# Changing a minibinder against flagellar protein FlgN

The target was the flagellar protein FlgN from Cohnella.

Target sequence: MAIKELFRTMELLQEQHEALIELGEQKREAVVRNEVSRLPELTTKESRLLRLVQEAEQARQKAVAQYCVSKGVAANPGMSMSSLVRLETNVGDKVRLEELGNRLVETVSRLSALNEQNLELLRQAVDFNEFTIGLLTGSEDQDVVYKPPANYNGYGAGARMFDSRA

Starting binder sequence: MSFKEELEKYARENGLDPEEFVGEVKAGIEYLNKIIKIMLDPDAPKEQYPEILEEMRRNGLVPALFDQ

The two are predicted to dock like this:
Amino acid sequence: MAIKELFRTMELLQEQHEALIELGEQKREAVVRNEVSRLPELTTKESRLLRLVQEAEQARQKAVAQYCVSKGVAANPGMSMSSLVRLETNVGDKVRLEELGNRLVETVSRLSALNEQNLELLRQAVDFNEFTIGLLTGSEDQDVVYKPPANYNGYGAGARMFDSRA
Amino acid sequence: MSFKEELEKYARENGLDPEEFVGEVKAGIEYLNKIIKIMLDPDAPKEQYPEILEEMRRNGLVPALFDQ
């Protein structure tokens, strides 16, 4: 059943984001306790897990498209969570979709906040220096303009499953 | 001993340049933070992940120790 594959991919993404949070918490502990030998391993695990998240998100988008077809609508791998909930007629499945979607949004928001805290903690712990900034923005000092498009937008494939209705 | 000094000690024990390694640790964490922010953006094109990763590798923003 197409809805069951969608549930499976969303539960997988949830588990993966929870694992990223655990790794992020371990990084914070390592910095606070000066356990620097843990950082290479933790970062490698995070990088590997991010690849798995990308794969799971692709699987989720495929499941959404297959679900749309099963409901007699055009395949739309980018259909919002609120649209999916409205499309589903089974009350139990509708509640499950909404719960999974809300839980995932909350988990991803926690992860984002933790990552920002970790970056600030690391900056303080190693006196974030001009060398590192120079690698990212060395063009700016040499007048190579950091020229992102005027319409800066952050990117995150996982967030596409959420209807961010204003 | 400060966190930076511990990183430098770890680098020396593993045959790495201490200053370069400290920079790579900072870059690796910034790289992961950027990738996670991209994951959170509802408008992000899926095909951008590989290109962003490769661009960061070419610019030295992905340390060899953290290579995927």

All structures and effects on binding were predicted by computer, not measured.

## Design 1: K26L and L40M

K26L and L40M, both in the binder's second helix, left predicted affinity about the same. Neither this design nor its parent could be placed reliably on FlgN, so there were no contacts to compare. The starting sequence remained the template, the best design so far and the basis for the next.

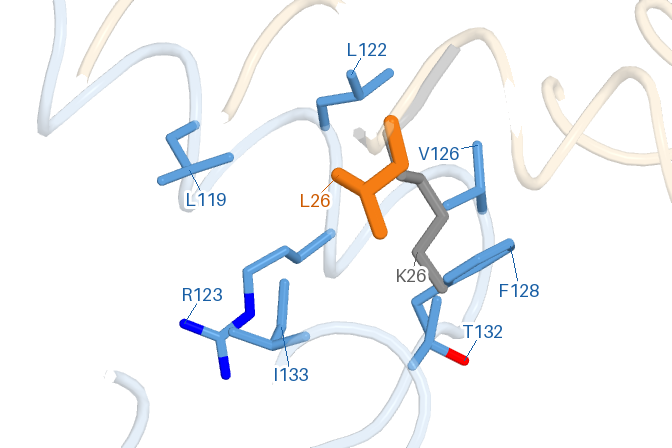
K26L is shown with the old side chain gray, the new one orange, and target residues including L119, R123 and V126 blue. The close-ups each come from a single predicted structure, whose polar contacts are dashed; the text goes by what most predictions agree on, which may be fewer bonds.

## Design 2: S2V, F3L and L32M

Predicted affinity fell with S2V near the N-terminus, F3L in helix 1 and L32M in helix 2. The binding mode was still uncertain, leaving the decline unexplained.

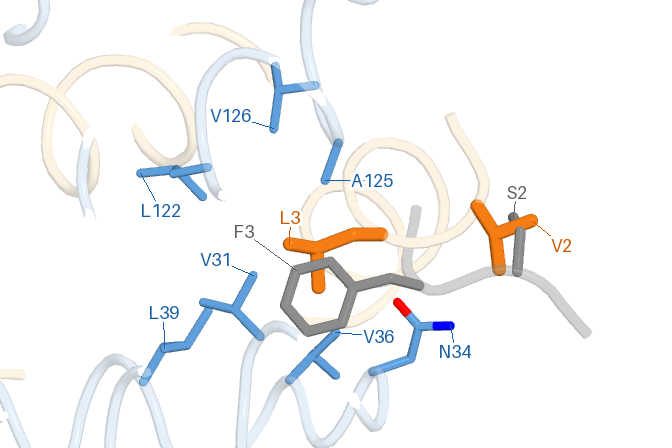
F3L and S2V appear with target residues including V31, V36 and L122.

## Design 3: D41Q, Q48R and Q68W

The loop changes D41Q and Q68W, together with Q48R in helix 3, were computed to be unfavorable. They made the binder less negative and added a terminal aromatic ring, but no dependable complex emerged to show which mattered.

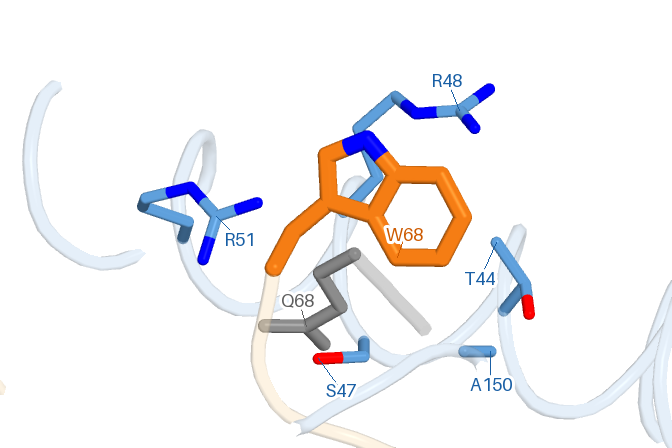
Q68W is drawn with target residues including S47, R48 and R51.

## Design 4: I29A, I35F and F66D

With I29A and I35F in helix 2 and F66D in the tail, predicted affinity rose sharply. The binder now had a defined position: its A29 lay against target L119, and its F35 against target L50 and V53, while D66 made no lasting contact.

A smaller residue at 29 may have let the helix approach, and the ring at 35 may have covered a nonpolar patch better. No change was tested alone, and all three entered the template.

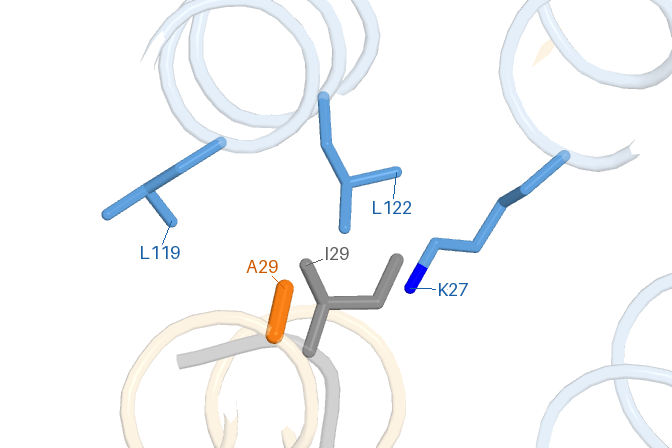
I29A is shown beside target K27, L119 and L122.

## Design 5: Y49S

Y49S, in helix 3, decreased predicted affinity. The tyrosine had rested on target Q54 and E57, which serine was probably too short to reach. The binder shifted and gained some contacts elsewhere, but its L53 left target L50 and R51, and its M39 left target H17.

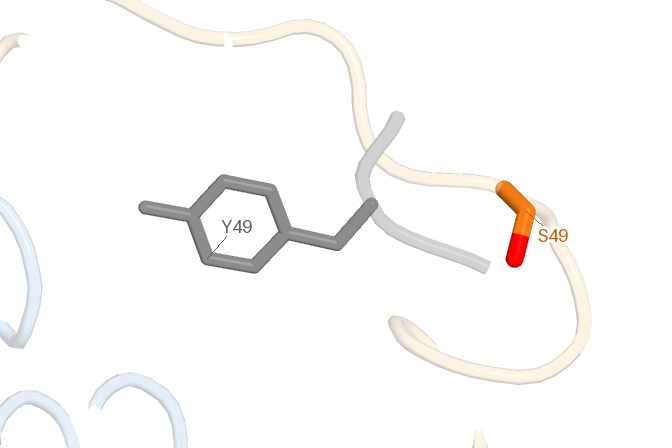
Y49S is shown with the old binder laid onto the new pose and no target residue near enough to draw.

## Design 6: Y10W, K26H and K46Q

The modelled interface deteriorated severely with Y10W, K26H and K46Q, one in each helix. In the template, Y10 had met target S37 and P40, K26 had met target V126, and K46 had grazed target Q61. The variant had no reliable placement, so the damage could not be assigned to one change.

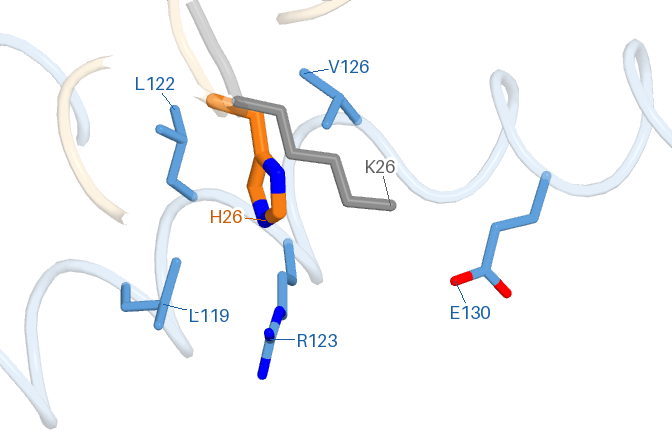
K26H is overlaid on the earlier pose, near target R123, V126 and E130.

## Design 7: F3K

F3K alone caused a large fall in predicted affinity. This helix 1 phenylalanine had nestled among target V31, N34, V36, L39, L122, A125 and V126, a mostly hydrophobic pocket. Burying lysine's charge in such surroundings is costly, which plausibly explains why the binder lost its defined position.

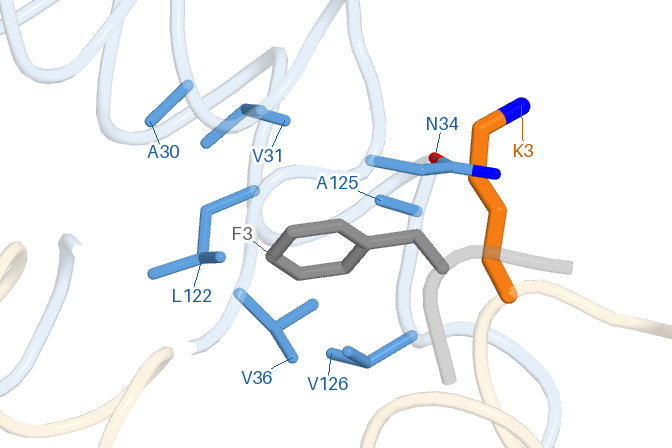
F3K is overlaid on the earlier pose, among target residues including V31, V36, L122 and V126.

## Design 8: F3W, N33E and V62Y

F3W, N33E and V62Y were computed to be strongly unfavorable, and the binding mode became uncertain. Binder F3 had filled its pocket, N33 in helix 2 had touched target L119, and V62 in the tail had brushed target S47. Tryptophan may have been too bulky for the pocket, although either accompanying change could have contributed.

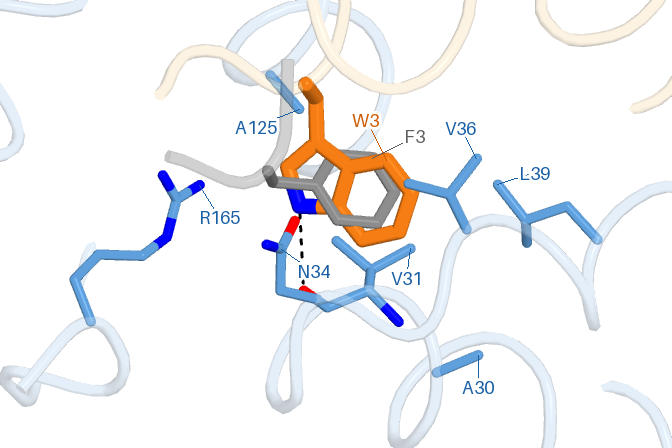
F3W appears with target residues including V31, V36, L39 and A125.

## Design 9: L32Q, I36L and M39T

Predicted affinity decreased when helix 2 received L32Q, I36L and M39T. Binder L32 had contacted target L50 and N115, I36 had contacted target L111 and S112, and M39 had reached target H17. Making this face more polar and reshaping it may have disrupted packing, but the new complex was too uncertain to tell.

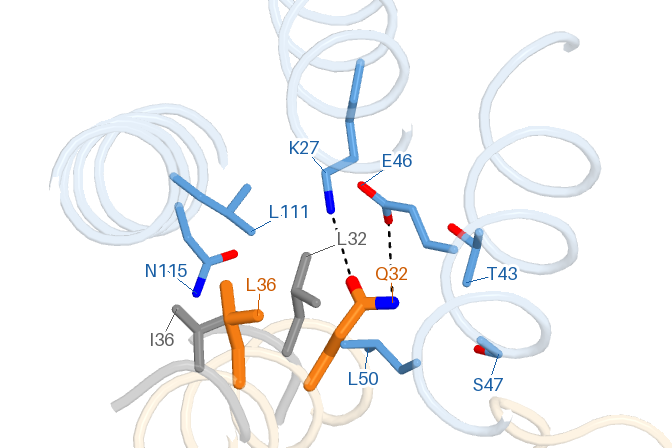
L32Q and I36L are drawn with target residues including E46, L50, L111 and N115.

## Design 10: N33S and R57K

N33S with R57K lowered predicted affinity. Binder position 33 exchanged packing against target L119 for a hydrogen bond to target E116, while position 57, in helix 3, had no steady partner before or after. Binder L53 also lost target R51. Hydrogen bonds compete with water, so the new one may not have repaid the lost packing.

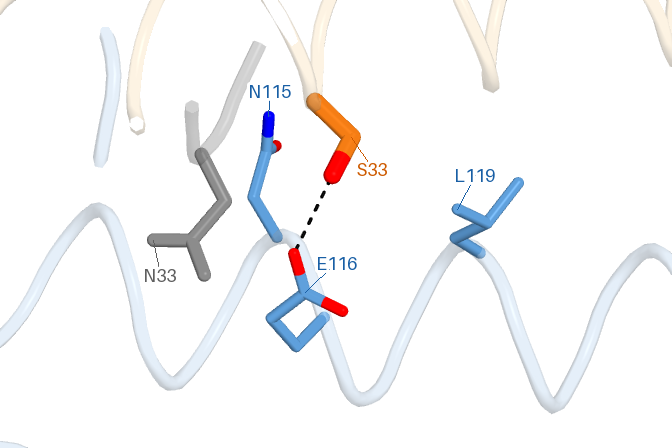
N33S is shown beside target N115, E116 and L119.

## Design 11: F35W and L65M

The modelled interface deteriorated with F35W and L65M. Tryptophan kept target L50 and V53 and added Q54, and M65 in the binder's tail gained a backbone hydrogen bond with target R51. However, binder K37 and M39 lost target E116 and H17, respectively. The larger ring may have disturbed its neighbors along helix 2.

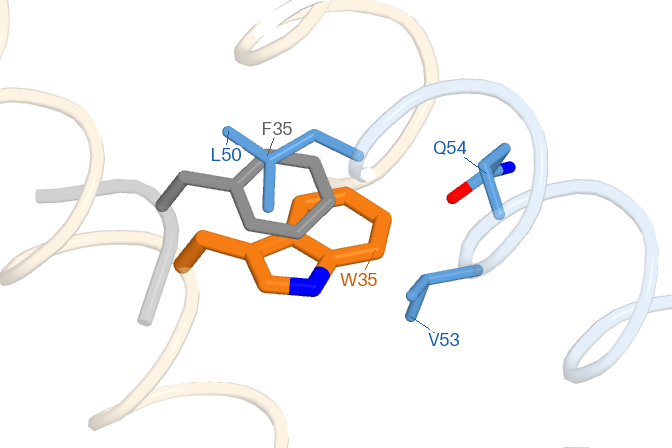
F35W appears with target L50, V53 and Q54.

## Design 12: G28S

G28S increased predicted affinity and joined the template. Glycine at this helix 2 position had made no persistent contact, and serine only grazed target T43. That seems too little to explain the gain; replacing flexible glycine may also have steadied the helix.

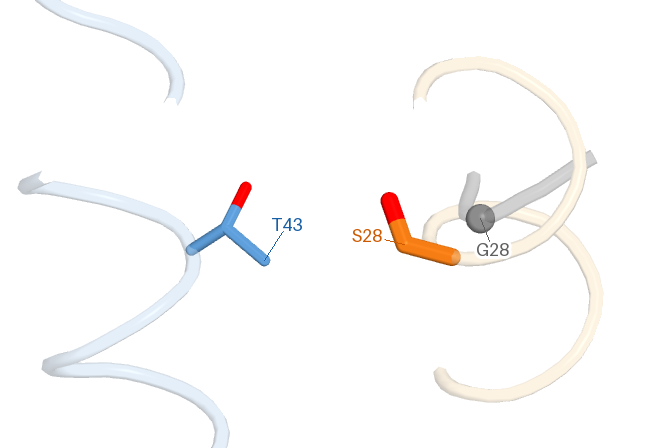
G28S is drawn next to target T43.

## Design 13: E6R and P50A

E6R in helix 1 and P50A in helix 3 were computed to be favorable, and both were kept. Arginine retained the glutamate's contact with target V36 and also reached N34, whereas alanine touched target Q54 more lightly than proline had.

The binder shifted, bringing its N33 against target L119 and breaking a backbone hydrogen bond between its M1 and target N34. Either arginine's reach or alanine's preference for helices could have helped.

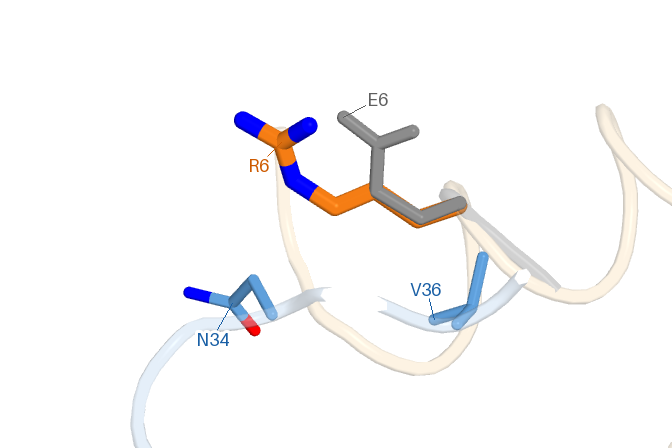
E6R is shown near target N34 and V36, with the old binder laid onto the new pose.

## Design 14: F21Y and L32S

Predicted affinity fell after F21Y and L32S, both in helix 2. The binder moved, and Y21 only skimmed target P40, where phenylalanine had packed. Binder L32 had rested against target E46, L50 and N115; serine formed hydrogen bonds with E46 and N115 but gave up L50. Polar bonds again seemed a poor substitute for packing, though the two changes were not separated.

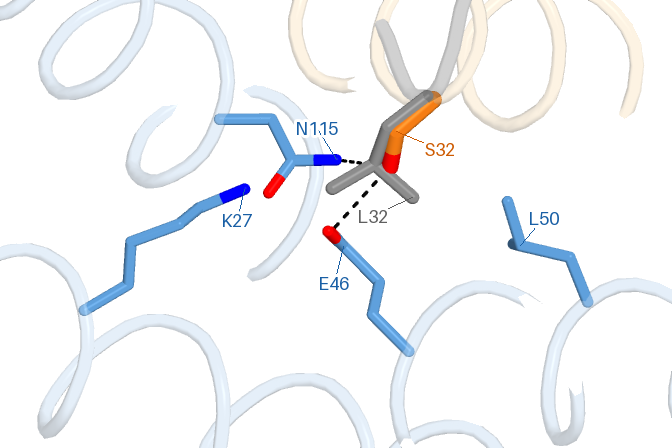
L32S appears with target K27, E46, L50 and N115.

## Design 15: E24Y and I36V

Another helix 2 pair, E24Y and I36V, was computed to be unfavorable. Binder position 24 switched from target M161 to T43, and the shorter valine still met target L111 and S112. The binder shifted and its L65 lost target R51, but the contacts revealed no clear cause.

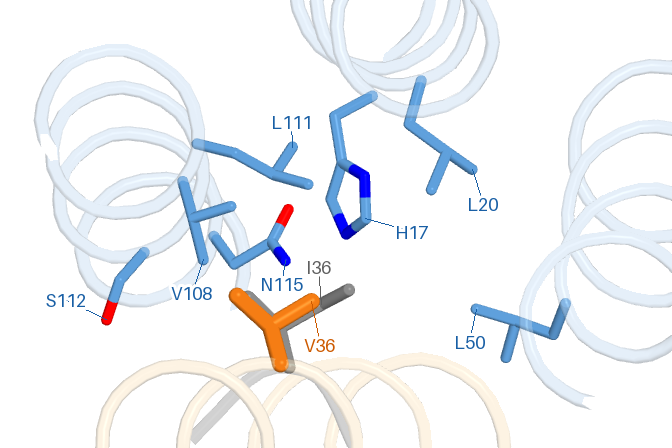
I36V is drawn with target residues including V108, L111, S112 and N115.

## Design 16: N33T

On its own, N33T decreased predicted affinity. Threonine formed a hydrogen bond with target N115 in place of asparagine's packing against L119. Binder A29 and I36 gained contacts nearby, but binder K37 lost its salt bridge to target E116, and binder L40 left target S109. Those losses apparently outweighed the gains.

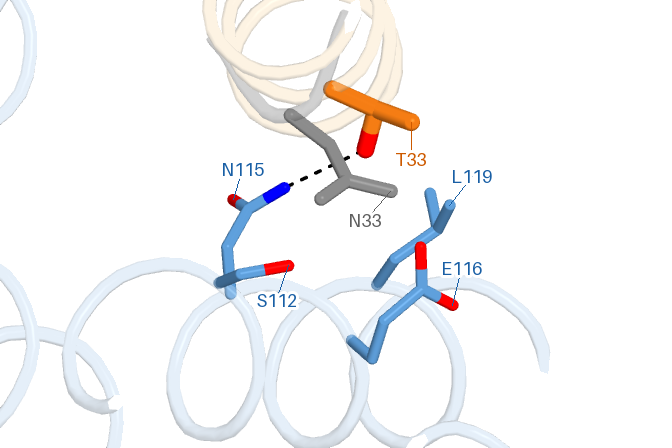
N33T is shown with target S112, N115, E116 and L119.

## Design 17: N33T and Y49L

Combining N33T with Y49L greatly improved the modelled interface, and both changes were kept. Here T33 packed against target L119, and L49 preserved the tyrosine's contacts with target Q54 and E57. Binder F35 now also reached target Q54, while binder M39 and K46 reached target E57.

Only Y49L distinguished this design from design 16, so it accounted for the reversal, at least alongside T33. Leucine may have allowed a closer fit than tyrosine while keeping the reach that serine lacked.

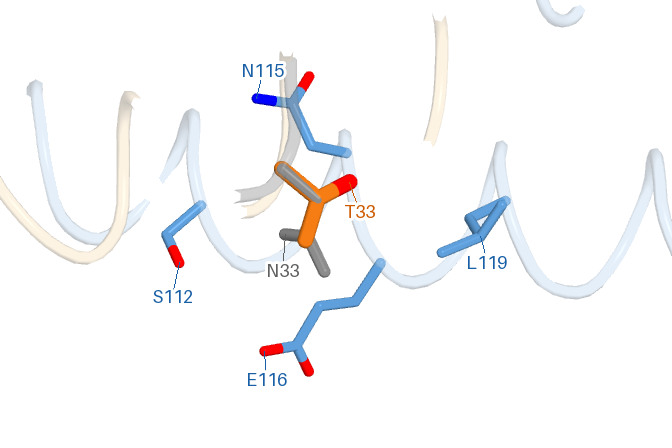
N33T is drawn beside target S112, N115, E116 and L119.

## The resulting binder

Design 17 was the best overall, with a confidently modelled interface and predicted affinity far above the start. It carried E6R, G28S, I29A, N33T, I35F, Y49L, P50A and F66D.

Final sequence: MSFKERLEKYARENGLDPEEFVGEVKASAEYLTKFIKIMLDPDAPKEQLAEILEEMRRNGLVPALDDQ

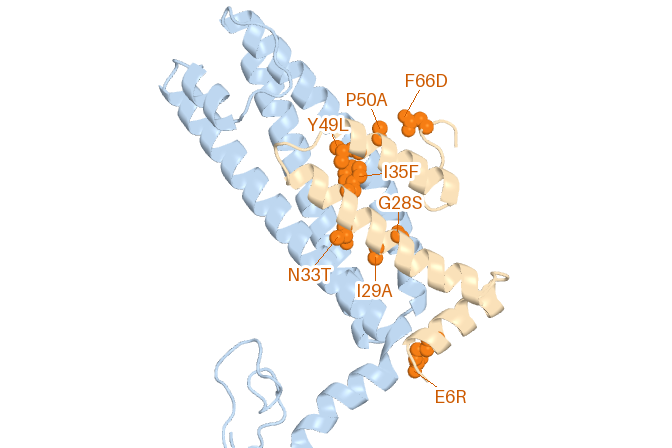
The whole final complex shows the target in pale blue, the binder in pale orange, and side chains that differ from the start as orange spheres.

## What FlgN wants from a binder

The predictions favored nonpolar packing from all three binder helices. Helix 1 placed F3 in the pocket around target V31, V36 and L122, with Y10 against target P40. Helix 2 set aliphatic L32 and aromatic F35 against target L50, branched I36 against target L111, and T33 against target L119. Helix 3 did best with a medium-sized hydrophobe, leucine, at 49, facing target Q54 and E57. Charged binder residues K26, E30 and K37 added salt bridges to target D127, R123 and E116, respectively, though none was changed alone.

Serine was preferred to glycine at binder position 28. Binder R6, A29, F35, A50 and D66 were favored only as parts of groups, and T33 only alongside L49.

The predictions argued most clearly against lysine at binder position 3 and serine at 49. More tentatively, they disfavored tryptophan at 3 or 35, and giving up packing at 32 or 33 in exchange for hydrogen bonds.